# Redesigning a nanobody against a VapC toxin

The target is a type II toxin-antitoxin system VapC family toxin from Burkholderiales.

Target sequence: MIYVDTSAWIALQLHEAKTEAVQAWVEARGMTGLACAEWVKTEYASALSIKRRRGDIDDNHFERAHRAFGKICVAGPTWLSVETPDFFEAARLCADPATKMRAGDALHLAVAMRCQCTEFLSLDMVLNDNAKRLGLGAITL

Starting nanobody, numbered sequentially: DVQLQESGGGLVQAGGSLRLSCAASGSLSSMYLAGWWRQAPGKEREFVARILRSGSTLLADSVKGRFTISIDSAENTLALQMNRLKPEDTAVYYCFAVDGGDYWGQGTQVTVSS

Structure prediction before any mutation:
């Protein structure tokens, strides 16, 4: 399975610098074999809320991005549960300051590793570096 | 602070086998991850295999079916069983572990002659 973090889903919907690269990648791969933690649902909603408050997107784009993600939640990737052990392992993964990981990013890695994902897609360079460090095939777009 | 020391490297003919071991100063079975990376001359260090605390393993595609990774809890050692060795497996092999921080061994040379 290929684990896809929140950054890729945001870029897919919000016309960011990497939007075309993510769209092409998803189109070539399809949704079969993609996996995400349920945590992505929380992060996606938070990211859209932040972007709207800052004026980076308007109300129309905000509503379209929520609807598009709703379709992905129903018929898209495999949704992975977040388990109590994932929080424990995520804390250990991000404890060293040299990792530069944020708490939510470490949780993605913990879930991906527990669920035996072999590849990892993120647009966050720090998160990709950590995925590669842990032996995941980091996909760079 | 965990210290890692590799052993078992050496010269072997193609098709042969080697078993690498890594002794650790702390409990390997309690580490988040223990594994092996390798570096061939003039190349970047590359992933070989790892084992999680859960017992889940992952091997690089280039070594699947030939290499096996395990932890011996009684001896507190990480092992890499390398079978059907090829010249392209020639590298320095590093023991690697993660638990809060990264820990590296000093490396052991594996040379596979044709």
């Amino acid at each position: 399975m290929i684990y896809v973090d929140t950054s890729a889903w945001i870029a897919l919907q919000l016309h960011e610098a990497k939007t075309e690269a993510v769209q092409a990648w998803v189109e070539a791969r399809g949704m079969t074999g993609l996996a995400c933690a349920e945590w992505v649902k929380t992060e996606y909603a938070s990211a859209l809320s932040i972007k709207r408050r800052r004026g980076d997107i308007d109300d129309n784009h905000f509503e379209r991005a929520h609807r598009a993600f709703g379709k992905i939640c129903v018929a898209g990737p495999t949704w992975l549960s977040v388990e109590t052990p994932d929080f424990f392992e995520a804390a250990r993964l991000c404890a060293d300051p040299a990792t530069k990981m944020r708490a939510g990013d470490a949780l993605h890695l913990a879930v991906a590793m527990r669920c035996q994902c072999t590849e990892f897609l993120s647009l966050d360079m720090v998160l990709n570096d950590n995925a590669k460090r842990l032996g995941l095939g980091a996909i760079t777009l | 602070d965990v210290q890692l020391q590799e052993s078992g490297g050496g010269l072997v003919q193609a098709g042969g086998s080697l078993r690498l071991s890594c002794a650790a100063s702390g409990s390997l079975s309690s580490m988040y991850l223990a594994g092996w990376w390798r570096q061939a001359p003039g190349k970047e260090r590359e992933f070989v295999a790892r084992i999680l605390r859960s017992g889940s393993t992952l091997l690089a595609d280039s070594v699947k079916g030939r290499f096996t990774i395990s932890i011996d809890s009684a001896e507190n050692t990480l092992a890499l069983q390398m079978n059907r060795l090829k010249p392209e497996d020639t590298a320095v092999y590093y023991c690697f572990a993660v638990d809060g921080g990264d820990y590296w061994g000093q490396g052991t040379q594996v040379t596979v002659s044709s």

All structures and effects here come from comparing computed interfaces, not from measurement.

## S30→T, Y32→D, F96→Y and G100→S

Problem: In the starting design, the first parent, CDR1's Y32 packs against target E89, L93 and M113, and CDR3's G100 makes a backbone hydrogen bond with target D96. S30 and F96 only graze the toxin. Should these four substitutions be avoided?

Solution: Yes, predicted binding drops sharply, and no reliable pose emerges. Aspartate may suit the acidic and greasy surface under position 32 poorly, though any substitution could contribute.

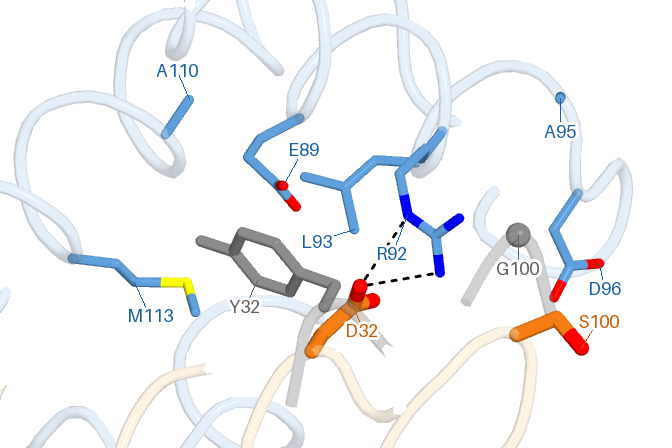
Y32→D and G100→S near target E89, L93, D96 and M113, with old side chains gray, new ones orange and target residues blue. Each close-up shows one of several predicted models, with close polar atoms joined by dashes; the text counts only contacts that most of the models share.

## L58→R

Problem: CDR2's L58 just brushes target T118 and G135. Should L58→R be considered a gain-of-binding mutant?

Solution: Yes, it gains predicted binding and becomes the parent. Arginine packs against T118 and hydrogen-bonds to the G135 backbone, although framework W37 loses target K132. Its long side chain probably reaches a carbonyl that leucine cannot bond with.

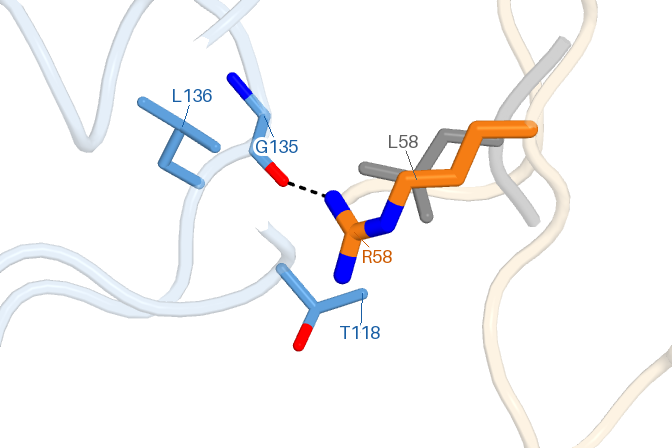
L58→R beside target T118 and G135.

## D99→Y

Problem: CDR3's D99 forms a salt bridge with target R92. Is D99→Y an improvement or a regression over the parent?

Solution: A large predicted regression, with no dependable pose. Neutral tyrosine cannot replace the charge pair, which likely anchors this loop.

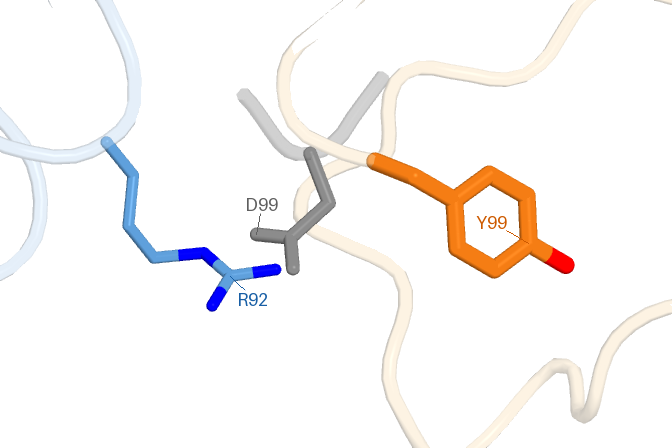
D99→Y beside target R92.

## Y32→Q and G100→F

Problem: The parent's Y32 rests on target E89 and L93, while G100 bonds to the target's D96 backbone. Do Y32→Q and G100→F compromise recognition?

Solution: Yes, predicted recognition suffers badly. Q32 hydrogen-bonds to E89's side chain and backbone and packs against target R92 and L93; F100 trades the D96 bond for packing on R92 and A95. These plausible contacts leave the loss unexplained.

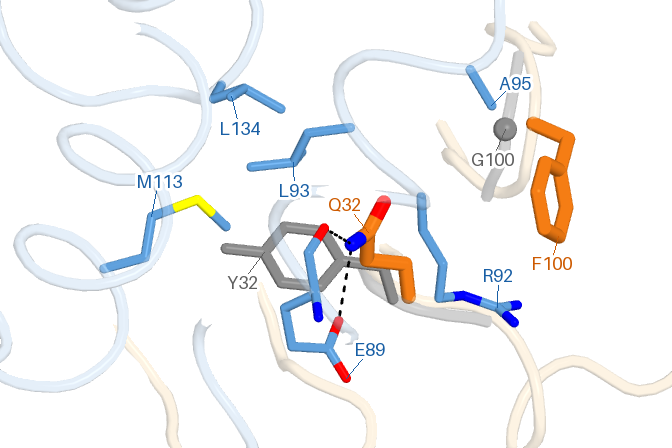
Y32→Q and G100→F near target E89, R92, L93 and A95.

## S54→D, S56→G, R58→L and G100→N

Problem: In CDR2, S54 has no stable partner, S56 skims target Q116, and R58 holds target T118 and G135. G100 bonds to target D96. Should this combination be avoided?

Solution: Yes, predicted binding falls steeply, with no credible pose. Undoing the helpful arginine probably costs something, but the other substitutions may too.

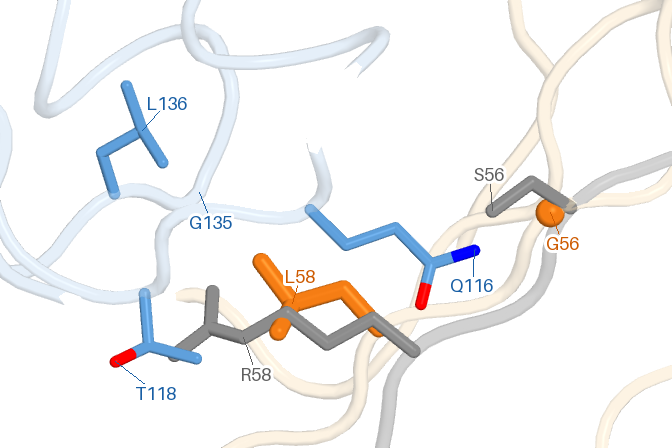
R58→L and S56→G near target Q116, T118 and G135.

## Y32→Q and V98→H

Problem: Y32 contacts target E89 and L93, while CDR3's V98 lightly touches target R133 and L134. Is Y32→Q with V98→H a gain-of-binding mutant?

Solution: No, it loses predicted binding. The pose shifts: Q32 moves to target M113 and Q116, and H98 hydrogen-bonds to E89 and packs on M113. New contacts may not repay the loss of binder R53's salt bridge to E89 and binder L52's packing on M113.

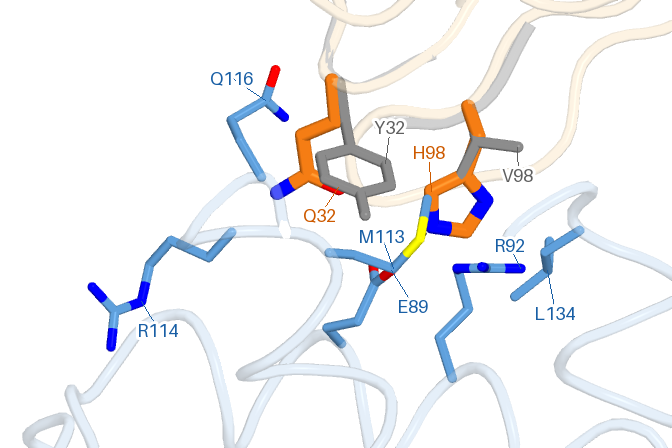
Y32→Q and V98→H near target E89, M113 and Q116, with the old binder laid onto the new pose.

## V98→H

Problem: V98 sits at the fringe of target R133 and L134. Does V98→H alone improve on the parent or regress?

Solution: It regresses in the prediction. H98 packs against target L93, and framework E44 gains a salt bridge with target K132, so the contacts offer no clear reason.

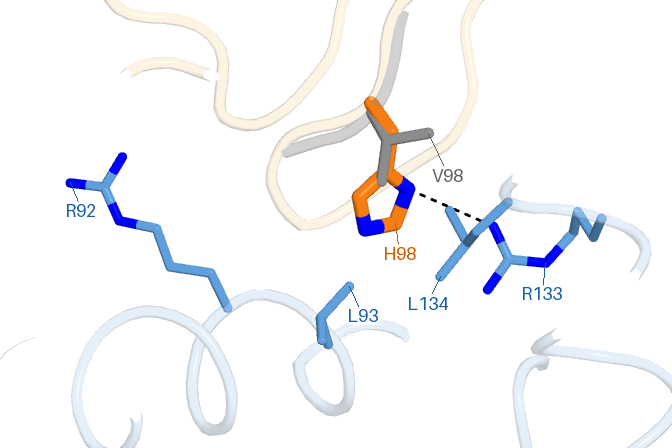
V98→H among target L93, R133 and L134.

## G100→Y

Problem: G100 has no side chain and bonds to target D96 through its backbone. Does G100→Y compromise recognition?

Solution: No, predicted recognition is essentially unaffected, and the parent stays. Tyrosine packs on target R92 and A95, perhaps offsetting the lost bond.

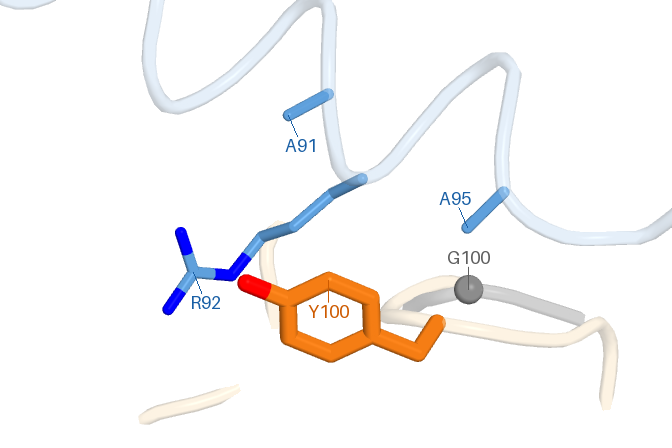
G100→Y beside target R92 and A95.

## D102→W

Problem: CDR3's D102 packs against target R133 and forms a salt bridge with it. Should D102→W be avoided?

Solution: Yes, predicted binding drops heavily, leaving no trustworthy pose. Tryptophan removes the charge and adds bulk, probably disrupting another anchor.

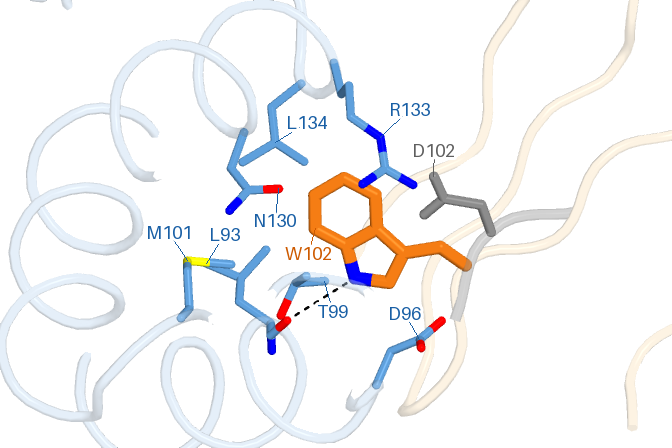
D102→W near target R133 and L134.

## Y32→Q, S54→N, V98→H and G100→F

Problem: Y32 lies against target E89 and L93, S54 lacks a steady contact, V98 grazes target R133 and L134, and G100 bonds to target D96. Should this be considered a gain-of-binding mutant?

Solution: Yes, it gains predicted binding, and all four substitutions enter the parent. Q32 hydrogen-bonds to E89 and packs on R92 and L93. N54 bonds to the target's M113 backbone, while H98 bonds to its R92 backbone and packs on L134. F100 lies against target F88 and R92, adding a backbone bond to R92. Binder W37 and R50 also engage target G135.

Three of these substitutions appeared in losing mutants, so they may depend on one another or on N54, which is never tested alone.

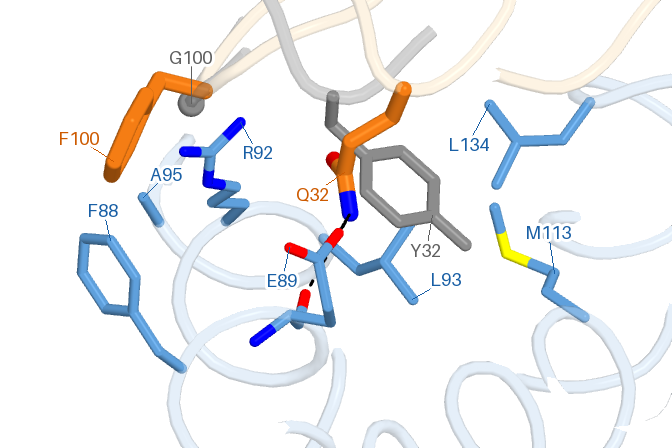
Y32→Q and G100→F near target F88, E89, R92 and L93.

## R58→D and F100→W

Problem: R58 now packs on target L136 and G137, and F100 on target F88 and R92. Is R58→D with F100→W an improvement or a regression?

Solution: A predicted regression. W100 adds packing on target A91 and A95 but lacks the R92 backbone bond. D58 scarcely reaches target T118, and N54 loses its bond to target M113. A weakened CDR2 grip may outweigh the larger ring, though the effects are inseparable.

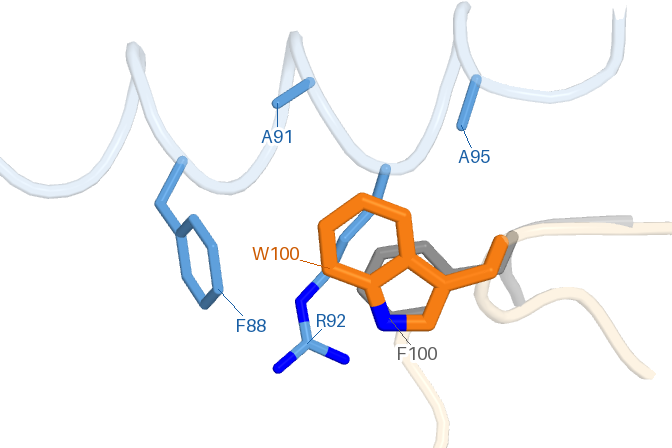
F100→W against target F88, A91, R92 and A95.

## L33→I and G101→R

Problem: CDR1's L33 packs on target L134, and CDR3's G101 is marginally in contact with target D96. Do L33→I and G101→R compromise recognition?

Solution: No, predicted recognition improves, and this mutant becomes the parent. I33 touches both target M113 and L134, while R101 still only skims D96. Branched isoleucine may fit the hydrophobic patch better, or arginine may complement nearby negative charge; neither is tested separately.

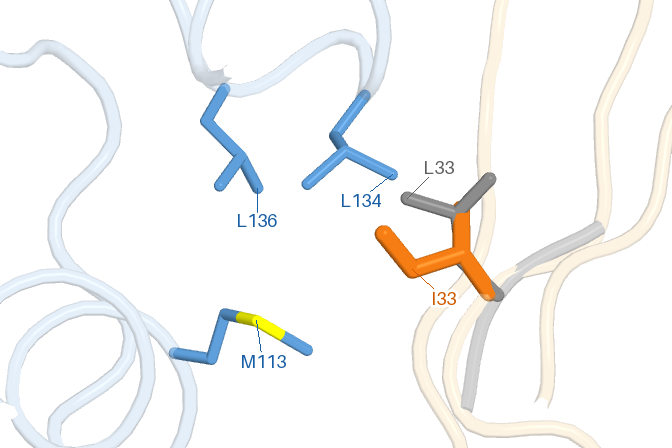
L33→I beside target M113 and L134.

## I33→L, R53→S, H98→E and F100→R

Problem: I33 covers target M113 and L134, CDR2's R53 pairs with target E89, and H98 and F100 bond to the target's R92 backbone. Should these substitutions be avoided?

Solution: Yes, predicted binding plunges, and no pose is convincing. Arginine at 100 could repel R92, and glutamate at 98 would put charge against greasy L134, but the cause is unresolved.

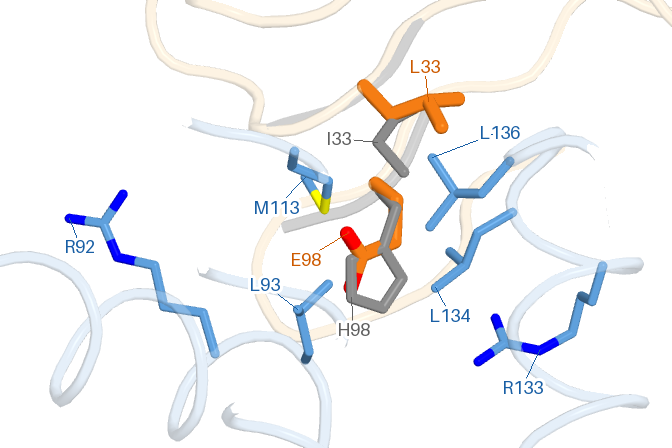
H98→E and I33→L near target R92, M113 and L134, with the mutant laid onto the parent's pose.

## Q32→Y

Problem: Q32 hydrogen-bonds to target E89 and packs on target R92 and L93. Is Q32→Y a gain-of-binding mutant?

Solution: No, it loses much predicted binding. Tyrosine packs on E89 and L93 without the hydrogen bonds; I33 loses target L134, and R50 loses target G135. Glutamine's slimmer amide evidently suits this parent, although it appeared in losing mutants with different neighbours.

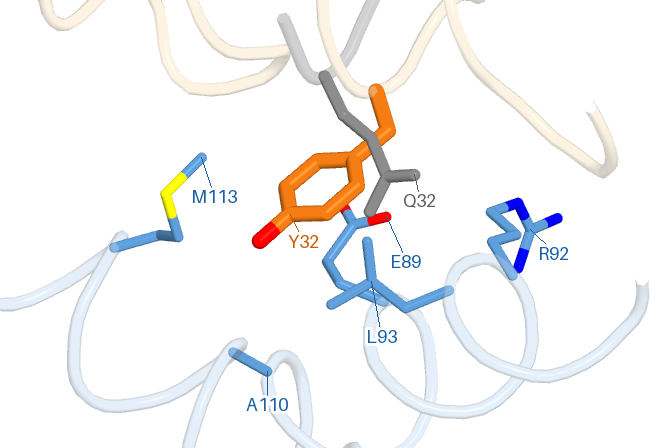
Q32→Y near target E89, R92 and L93.

## L52→F, R53→H, R58→Y and D99→Y

Problem: CDR2's L52 packs on target M113, R58 bonds to the target's T118 and G135 backbones, and R53 and D99 pair with target E89 and R92, respectively. Is this mutant an improvement or a regression?

Solution: A large predicted regression. All four rings find contacts: F52 with M113 and L136, H53 with E89, Y58 with T118 and G137, and Y99 with R92. Yet both salt bridges and R58's hydrogen bonds vanish, suggesting that packing cannot replace them all.

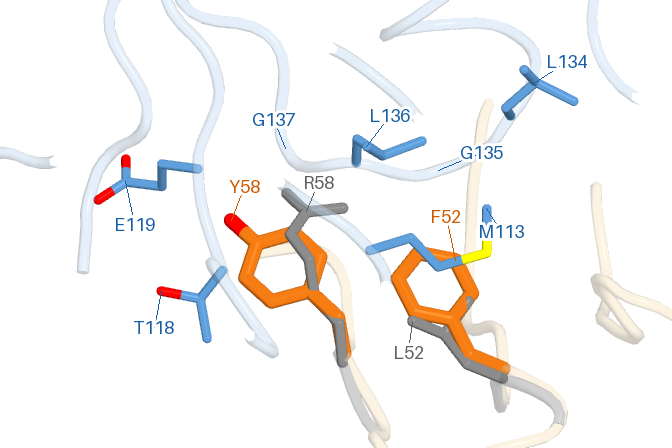
R58→Y and L52→F near target M113, T118, L136 and G137.

## R53→G and S56→A

Problem: R53 forms a salt bridge with target E89 but sits near the positive target R92. S56 packs on target Q116. Do R53→G and S56→A compromise recognition?

Solution: No, predicted recognition is about the same, and the parent stays. A56 keeps the Q116 contact, while G53 has no steady partner. R53's attraction and repulsion may roughly cancel, or new contacts from binder S30 and R101 may compensate.

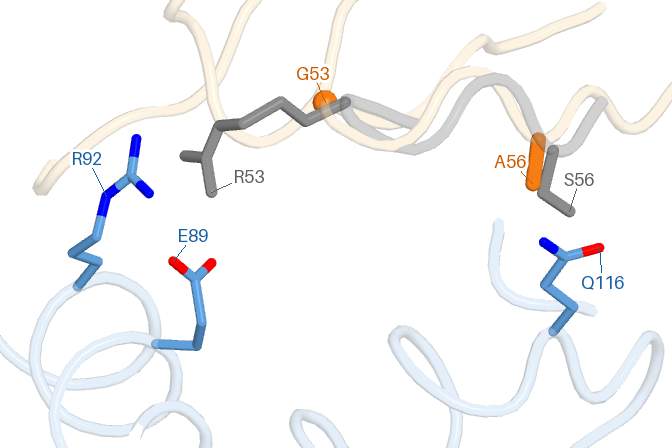
R53→G and S56→A near target E89, R92 and Q116.

## R50→G, R53→N, R58→M and D99→H

Problem: CDR2's R50 and R58 bond to the target's G135 backbone, while R53 and D99 pair with target E89 and R92. Should these substitutions be avoided?

Solution: Yes, predicted binding collapses, with no reliable pose. Losing the G135 bonds and the R92 salt bridge together is a likely cause.

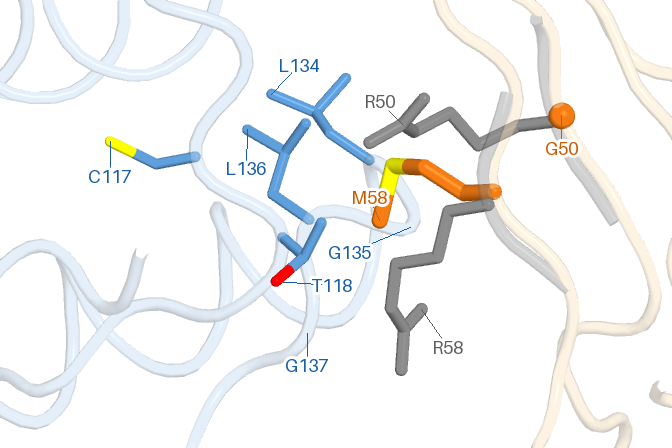
R58→M and R50→G near target T118 and G135, with the mutant laid onto the parent's pose.

## What the target wants

The best design carries Y32→Q, L33→I, S54→N, L58→R, V98→H, G100→F and G101→R. Its interface is confidently modelled, and its predicted binding far exceeds that of the starting nanobody.

Final sequence: DVQLQESGGGLVQAGGSLRLSCAASGSLSSMQIAGWWRQAPGKEREFVARILRNGSTRLADSVKGRFTISIDSAENTLALQMNRLKPEDTAVYYCFAHDFRDYWGQGTQVTVSS

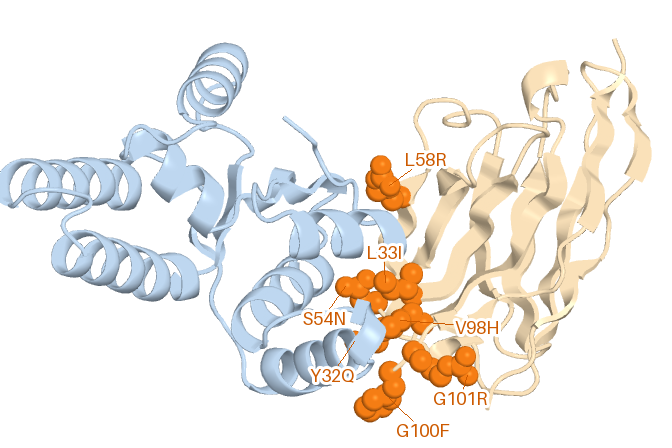
The final complex, with the target pale blue, the binder pale orange and side chains that differ from the start as orange spheres.

The predictions favor aspartates at binder positions 99 and 102, facing target R92 and R133, and long hydrogen-bond donors, R50 and R58, reaching the target backbone at G135 and T118. Hydrophobic binder I33 and L52 cover target M113, with I33 extending to L134, while framework W37 and F47 rest on target G135.

They also favor binder Q32, N54, H98 and F100 as a set: an amide for target E89, hydrogen bonds to the M113 and R92 backbones, and a ring against F88. Binder R53 appears dispensable, at least alongside S56→A.

The predictions argue against replacing either aspartate with an aromatic residue, giving up R58, or restoring Y32 once that set is in place. Extra packing often fails to make up for lost polar contacts, and a substitution's value can depend on its neighbours.